The starting design is a nanobody that lies against a mostly helical face of an IS200/IS605 family transposase from Planctomycetota.

Target sequence: MAAHIQLLYHLVFSTKERKPLLRNDELRETVWDYMAGVAHNLQGNALRIGGYYDHAHVLVRIPAKQAVSDFVRQLKCNTSKYINEEKRIQLKFHWQDGYGAFTVSNSQKQSVIDYIDRQLDHHRMRTFKEEYLAMLEAHEVEYDPKYIWE

Starting nanobody: QVQLQESGGGLVQAGSSLRLACAATGSISSINDMGWYRQAPGKQRGMVAIIGRSGETNYADSVKGRFTISRDNAKNTVYLQMNSLKPEDTATYYCHAENFRVTGRTFSYSGYWGQGTQVTVSS

Predicted starting complex, target first:
Amino acid sequence: MAAHIQLLYHLVFSTKERKPLLRNDELRETVWDYMAGVAHNLQGNALRIGGYYDHAHVLVRIPAKQAVSDFVRQLKCNTSKYINEEKRIQLKFHWQDGYGAFTVSNSQKQSVIDYIDRQLDHHRMRTFKEEYLAMLEAHEVEYDPKYIWE
Amino acid sequence: QVQLQESGGGLVQAGSSLRLACAATGSISSINDMGWYRQAPGKQRGMVAIIGRSGETNYADSVKGRFTISRDNAKNTVYLQMNSLKPEDTATYYCHAENFRVTGRTFSYSGYWGQGTQVTVSS
């Protein structure tokens, strides 16, 4: 029985306390490449990965039978383990608990890719907090302003 | 469906000034950020200056104090005033515009580039 599906997700998550642990260009690009490999090993397909010094954006196809939360957890866990085992930074690397996950229609796929490719310039003008709140509001996701960053 | 047209480039002597303009036309109702980038032969395109709809700005370190970006939201036009020009400012200057849109329940992004205008600074 064939399923005809296109399940695209825009995943967003930050470093612990938004520390700029990915400031180094070579480290950051290496981390994006590693994350693509992890996504593939989880039977997903990353169409684009990018971000800034303190967060990641992942556009990914996730298998229909896999929970998004499990996919994100494994992606974050394997990536942080890799970063820490490579000793590429002096501080222990952690992702912040939590994540954003938003559906992407096929007609908006290229728009999301272009946005991910612009992260370095985008964040010259805007913080991750501003970006994340805008994404939550655009997707009509409710949040408690008092606790969203904890 | 946004068209960006740069103007104001040319050949000038070091120490001179130039003012670049970039007019946006087409489906322009929601342009958020505009900016200028430059590319010298054999180099990657780099940010020069960016300005938001509310006037907030960011500059590359190499141009701070010499270049000023400004914006006329009514005309959807961005300007780059370039003072105290140096030979190392020689490049093709590209206008960039971008917007964010909500299309139903999804976040949307569009980015646009101009064709570029040449600035040459002789010593």
């Amino acid at each position: 029985m064939a399923a005809h599906i296109q399940l695209l997700y825009h995943l967003v998550f930050s470093t612990k306390e938004r520390k700029p642990l990915l400031r180094n260009d070579e480290l950051r690009e290496t981390v994006w490449d590693y994350m693509a490999g992890v996504a593939h090993n989880l039977q997903g397909n990353a169409l684009r990965i990018g971000g800034y010094y303190d967060h990641a954006h992942v556009l990914v196809r996730i298998p229909a039978k896999q929970a998004v939360s499990d996919f994100v957890r494994q992606l974050k866990c394997n990536t942080s383990k890799y970063i820490n085992e490579e000793k590429r930074i002096q501080l222990k690397f952690h992702w912040q608990d939590g994540y954003g996950a938003f559906t992407v229609s096929n007609s908006q796929k290229q728009s999301v890719i272009d946005y991910i490719d612009r992260q370095l310039d985008h964040h010259r003008m805007r913080t991750f907090k501003e970006e994340y709140l805008a994404m939550l509001e655009a997707h009509e996701v409710e949040y408690d302003p008092k606790y969203i960053w904890e | 469906q946004v068209q960006l047209q740069e103007s104001g480039g040319g050949l000038v002597q070091a120490g001179s000034s130039l003012r670049l303009a970039c007019a946006a036309t087409g489906s322009i109702s929601s342009i958020n950020d505009m900016g200028w980038y430059r590319q010298a032969p054999g180099k990657q395109r780099g940010m020069v200056a960016i300005i938001g709809r509310s006037g907030e700005t960011n500059y590359a370190d190499s141009v701070k104090g010499r270049f000023t970006i400004s914006r006329d939201n009514a005309k959807n036009t961005v300007y780059l005033q370039m003072n105290s020009l140096k030979p190392e400012d020689t490049a093709t200057y590209y206008c960039h515009a971008e917007n964010f849109r909500v299309t139903g329940r999804t976040f949307s992004y569009s980015g646009y580039w101009g064709q570029g205008t040449q600035v040459t600074v002789s010593s």

Residues are numbered sequentially along each chain. In the binder's CDR3, Phe100, Phe107 and Tyr109 gather around target Tyr115, while Glu98 pairs with target Arg118. CDR1's Asp33 forms a salt bridge with target Arg126, and CDR2 and the framework cover target Arg124 and Met125. Every structure and outcome here is a computed prediction, with no binding measured. Each variant is compared with the baseline, the best design so far.

## Positions 106 and 109

What happens with T106I+Y109F in CDR3? Predicted binding is reduced. Thr106 only grazes the target, whereas Tyr109 rests on target Asp114 and Tyr115 and hydrogen-bonds through its backbone to target Ser111. The variant has no reliable pose, so we cannot tell which replacement matters.

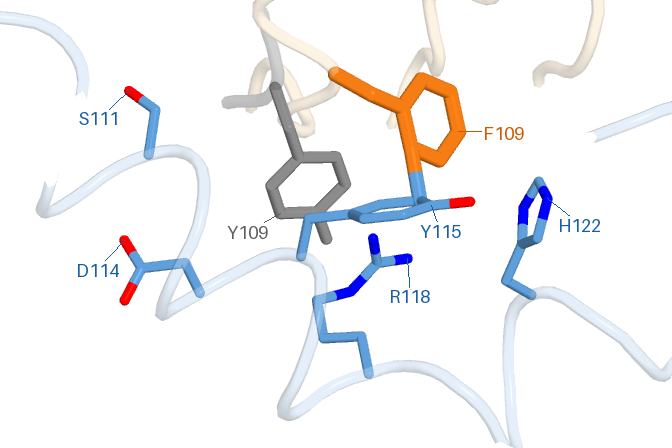
Y109F near target Ser111, Asp114 and Tyr115, with the old side chain gray, the new one orange and target residues blue. Throughout, dashed lines are the polar contacts of just the one model drawn; the discussion ignores those that don't recur across predictions.

## Positions 32 and 109

How does N32D+Y109P, in CDR1 and CDR3, compare? The modelled interaction gets stronger, and this becomes the baseline. Asn32 has no steady partner, but Asp32 brushes target Arg126, a complementary charge. Pro109 keeps only the packing on target Tyr115 and may stiffen the loop. Elsewhere, binder Glu56 gains a salt bridge to target Arg126 and Glu98 a hydrogen bond to target His122, while binder Tyr37 and His96 lose hydrogen bonds. The credit belongs to the pair.

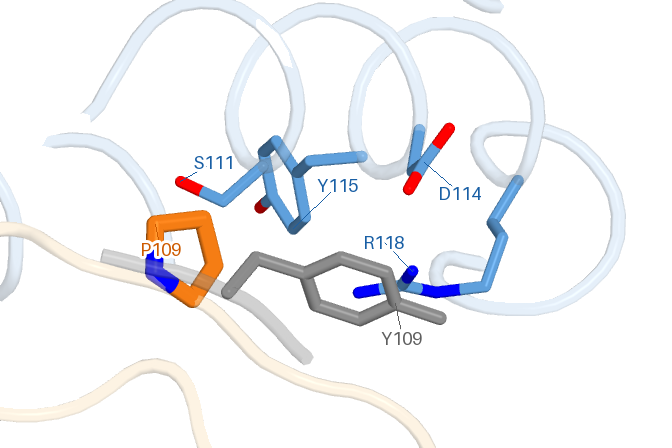
Y109P beside target Ser111, Asp114, Tyr115 and Arg118.

## Position 109

And if the proline gives way to a flexible chain, P109M? This is predicted to weaken binding. Met109 reaches target Met135 as well as Tyr115, but binder Phe107 loses its packing on both. The longer chain seems to compete with its neighbor.

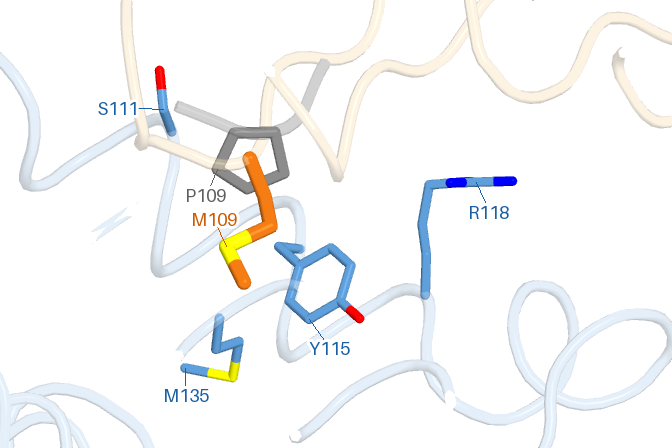
P109M with target Tyr115, Arg118 and Met135.

## Position 100

What does F100L do in CDR3? The variant is expected to be a much weaker binder. Phe100 lies against target His122, Arg126 and Ala134; with leucine, no dependable pose emerges. A flat ring probably fits against histidine and arginine better than a branched chain does.

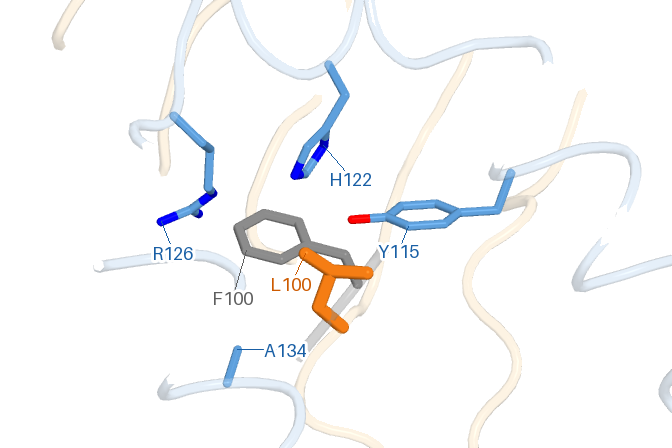
F100L among target His122, Arg126 and Ala134.

## Positions 105 and 107

How does CDR3 respond to R105Y+F107I? Predicted binding is greatly reduced, and the placement becomes uncertain. Arg105 is peripheral, but Phe107 fills a largely hydrophobic patch of target Tyr115, Met135, Ala138 and His139. Losing that ring is a plausible cause, though it is not isolated.

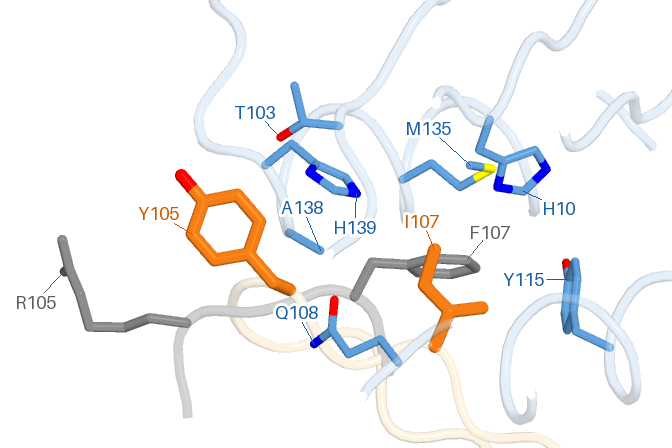
R105Y+F107I near target Tyr115, Met135, Ala138 and His139.

## Positions 56 and 109

What about E56I+P109S, in CDR2 and CDR3? The modelled interaction gets far weaker. Isoleucine cannot keep Glu56's salt bridge to target Arg126, and serine lacks the ring that Pro109 sets against target Tyr115. Either could explain why no convincing pose is found.

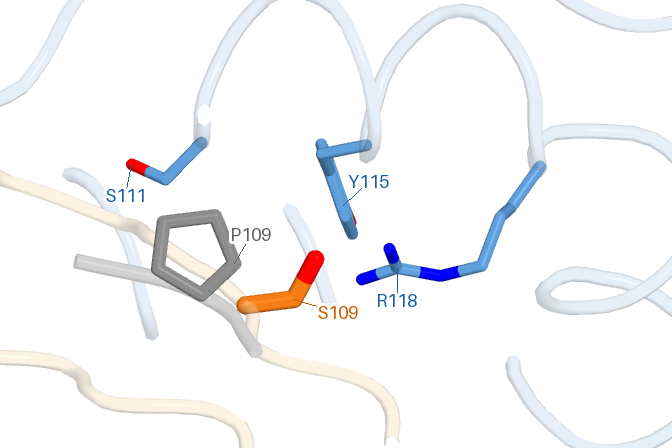
P109S, overlaid on the earlier design's pose, with target Ser111, Tyr115 and Arg118.

## Positions 56 and 58

Where does E56Y+N58D take CDR2? It is predicted to weaken binding sharply, leaving no trustworthy pose. The pair removes the charge facing target Arg126 and alters Asn58, which hydrogen-bonds to the backbone of target Arg124. Keeping an acid in the loop is apparently not enough.

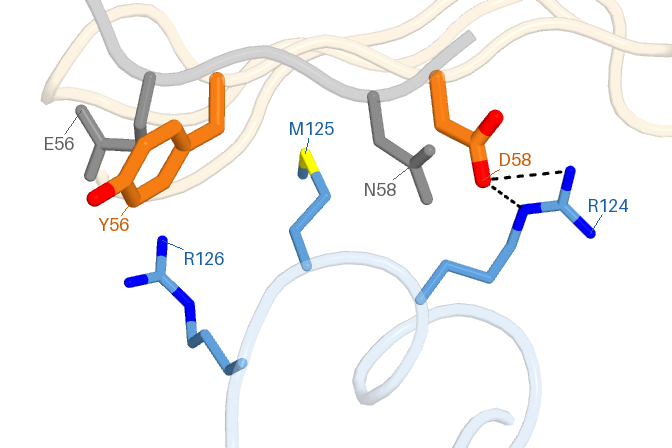
E56Y+N58D beside target Arg124, Met125 and Arg126.

## Position 111

What comes of adding a side chain to CDR3 with G111E? Predicted binding is greatly improved, and the replacement is carried forward. Gly111 hardly reaches target Arg118, whereas Glu111 lies against it. An acid beside this positive side chain likely adds attraction as well as contact surface.

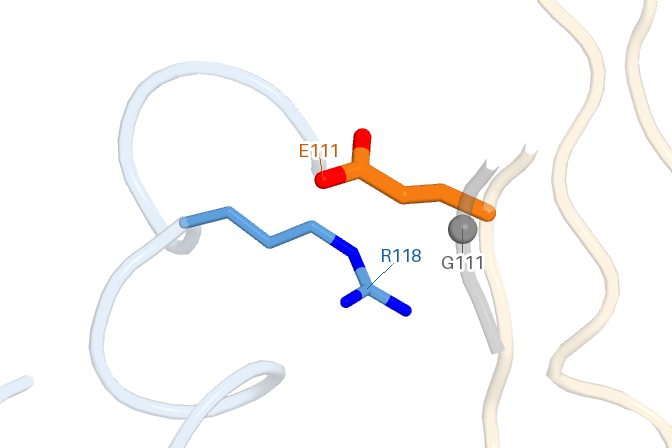
G111E next to target Arg118.

## Positions 101 and 108

How do we fare with R101P+S108G in CDR3? We expect a far weaker binder. Arg101 sits near the like charge of target Arg126, and Ser108 skims target Gln108 and Ser111. Although that repulsion is removed, the variant cannot be placed with confidence. Proline and glycine both change backbone preferences, which may disturb the loop.

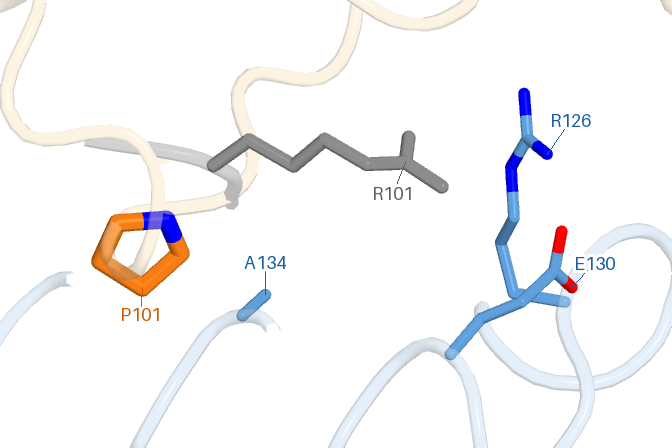
R101P, superimposed on the earlier design's pose, near target Arg126, Glu130 and Ala134.

## Positions 107 and 108

What follows from F107Y+S108N in CDR3? The modelled interaction gets stronger, giving a new baseline. Like the phenylalanine, Tyr107 packs on target Tyr115, Met135 and Ala138. It also reaches target Glu131 and Ala134, and hydrogen-bonds to Tyr115 and, through its backbone, to His139. Asn108 turns serine's light touch into hydrogen bonds with target Gln108 and Ser111.

Binder Thr106 loses its hydrogen bond to target Gln108, but Val102, Gly104 and Arg105 gain backbone-to-backbone bonds with target Ala138. Together the replacements appear to seat the loop more closely.

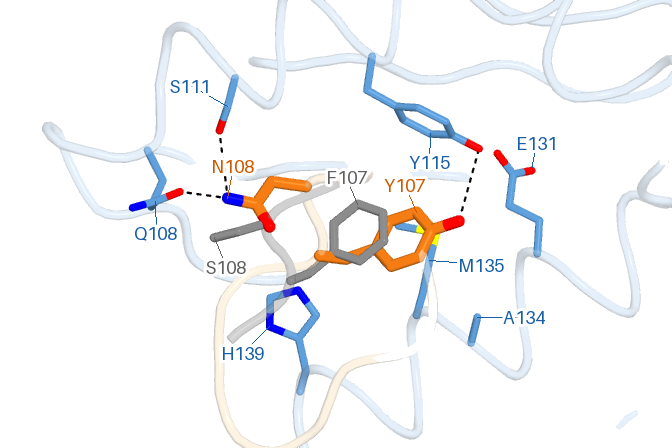
F107Y+S108N among target Gln108, Ser111, Tyr115 and Met135.

## Position 58

What does N58D do alone in CDR2? Predicted binding is sharply reduced, with no credible pose. Asn58 can donate a hydrogen bond to the backbone of target Arg124. Aspartate has nearly the same shape but no side-chain donor, which probably matters here and may also explain the result of E56Y+N58D.

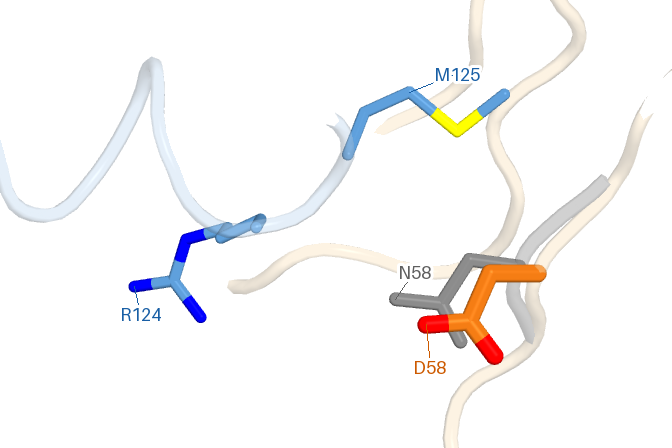
N58D, laid onto the earlier design's pose, beside target Arg124 and Met125.

## Positions 100 and 110

How does this baseline take F100L+S110N in CDR3? The modelled interaction gets much weaker, and the pose is unresolved. Ser110 only brushes target Arg118, while Phe100 packs on target His122 and Arg126. The earlier result with leucine alone makes the missing ring the likelier cause.

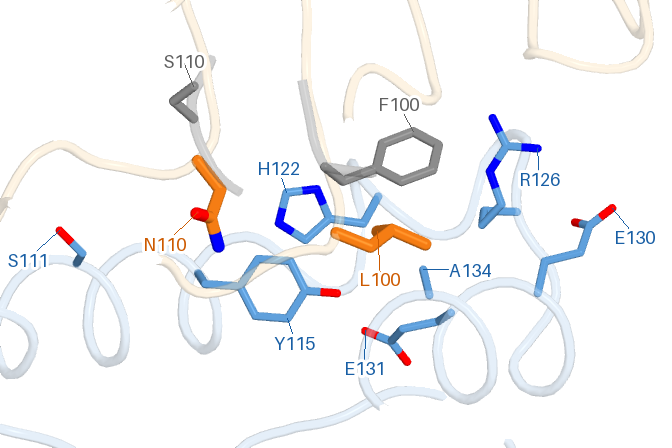
F100L+S110N with target Tyr115, His122 and Arg126.

## Position 100 again

And if the ring gains a hydroxyl, F100Y? The variant is expected to be a weaker binder. Tyr100 keeps the packing on target His122 and Arg126, adds Ala134 and hydrogen-bonds to Arg126. These contacts do not explain the decline.

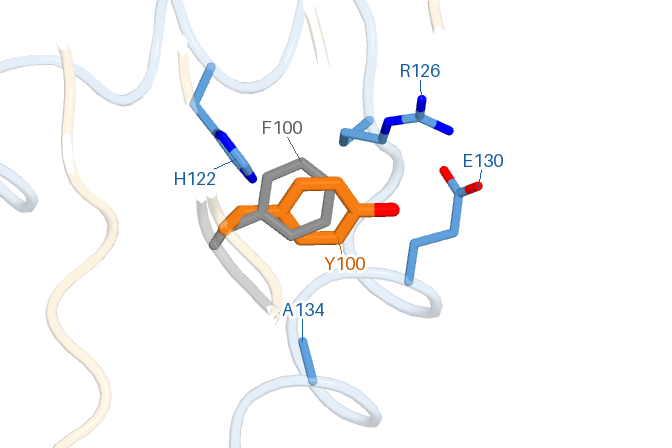
F100Y near target His122, Arg126 and Ala134.

## Positions 106 and 107

What is the effect of T106R+Y107F in CDR3? It is predicted to weaken binding greatly. Thr106 packs on target Gln108 and His139, but Arg106 makes only glancing contact. Phe107 stays in the hydrophobic patch without tyrosine's hydrogen bonds, and the loop's backbone bonds to target Ala138 disappear. Either replacement could be unseating the loop.

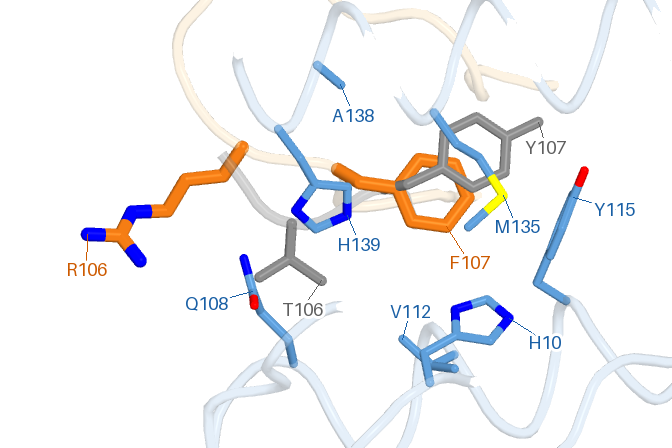
T106R+Y107F by target Gln108, Tyr115, Ala138 and His139.

## Position 33

What if CDR1 carries D33M? Predicted binding is far weaker, and no firm pose remains. Asp33 forms a salt bridge with target Arg126, which neutral methionine cannot reproduce. The charge pair appears to anchor this side of the interface.

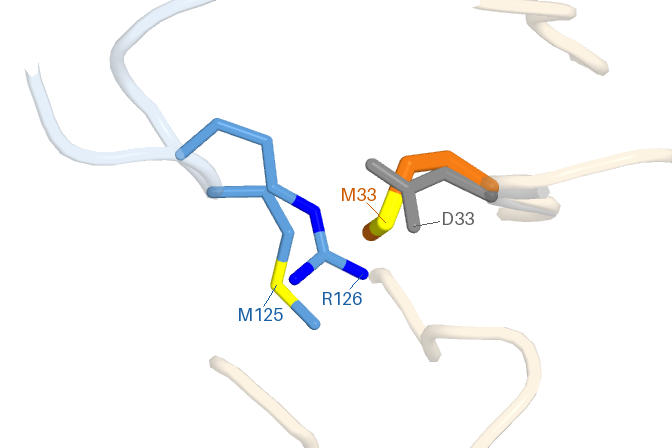
D33M, placed on the earlier design's pose, with target Met125 and Arg126.

## Positions 100 and 101

What does moving CDR3's aromatic group along, with F100T+R101W, produce? The modelled interaction gets much weaker. Thr100 retains target His122 but loses Arg126. Unlike Arg101, which now has no steady partner, Trp101 packs on target Tyr115, Ala134, Met135 and Ala138. Yet binder Val102 and Gly104 lose their backbone bonds to Ala138, suggesting that the bulky ring displaces the loop.

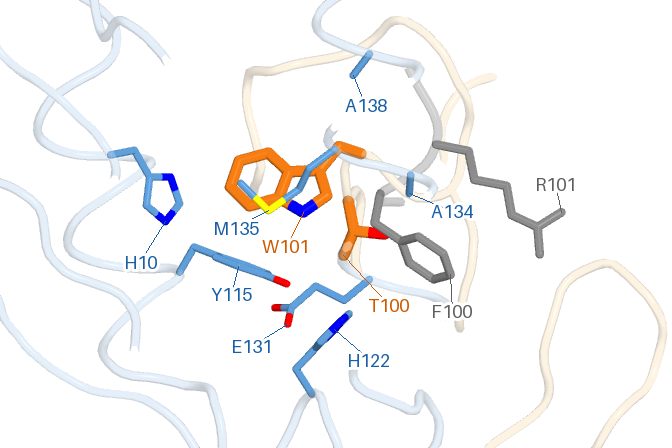
F100T+R101W among target Tyr115, His122, Met135 and Ala138.

## The resulting design

The best design carries N32D+F107Y+S108N+Y109P+G111E and is expected to be a much stronger binder than the start. Its interface is confidently modelled, with binder Glu111 now forming a salt bridge to target Arg118.

Final nanobody: QVQLQESGGGLVQAGSSLRLACAATGSISSIDDMGWYRQAPGKQRGMVAIIGRSGETNYADSVKGRFTISRDNAKNTVYLQMNSLKPEDTATYYCHAENFRVTGRTYNPSEYWGQGTQVTVSS

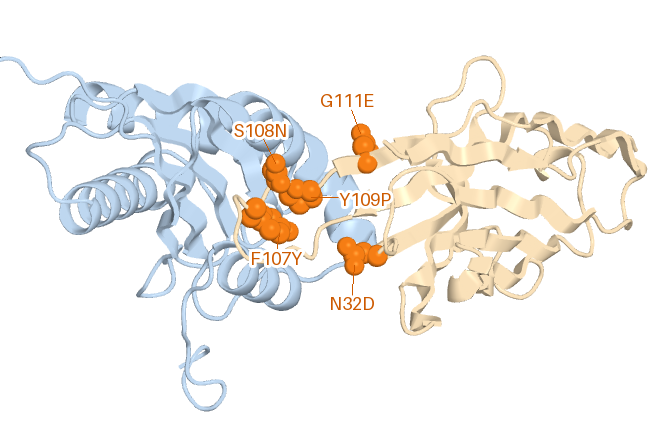
The whole final complex, with the target pale blue, the binder pale orange and side chains that differ from the start as orange spheres.

## What this target wants

The predictions favor acids facing the target's arginines: binder Asp33 and Glu56 at Arg126, and Glu98 and Glu111 at Arg118. Replacements made alone support this at 33 and 111. The backbone of target Arg124 instead seems to need a donor, binder Asn58.

They also favor phenylalanine at binder position 100, against target His122 and Arg126, and a compact proline at 109, against target Tyr115. Binder Tyr107 and Asn108 are favored as a pair, combining an aromatic ring over the hydrophobic patch with hydrogen bonds around it.

The models discourage leucine or tyrosine at 100, aspartate at 58, and methionine at 33 or 109. Above all, they caution against adding contacts at the expense of existing ones, especially CDR3's backbone bonds to target Ala138.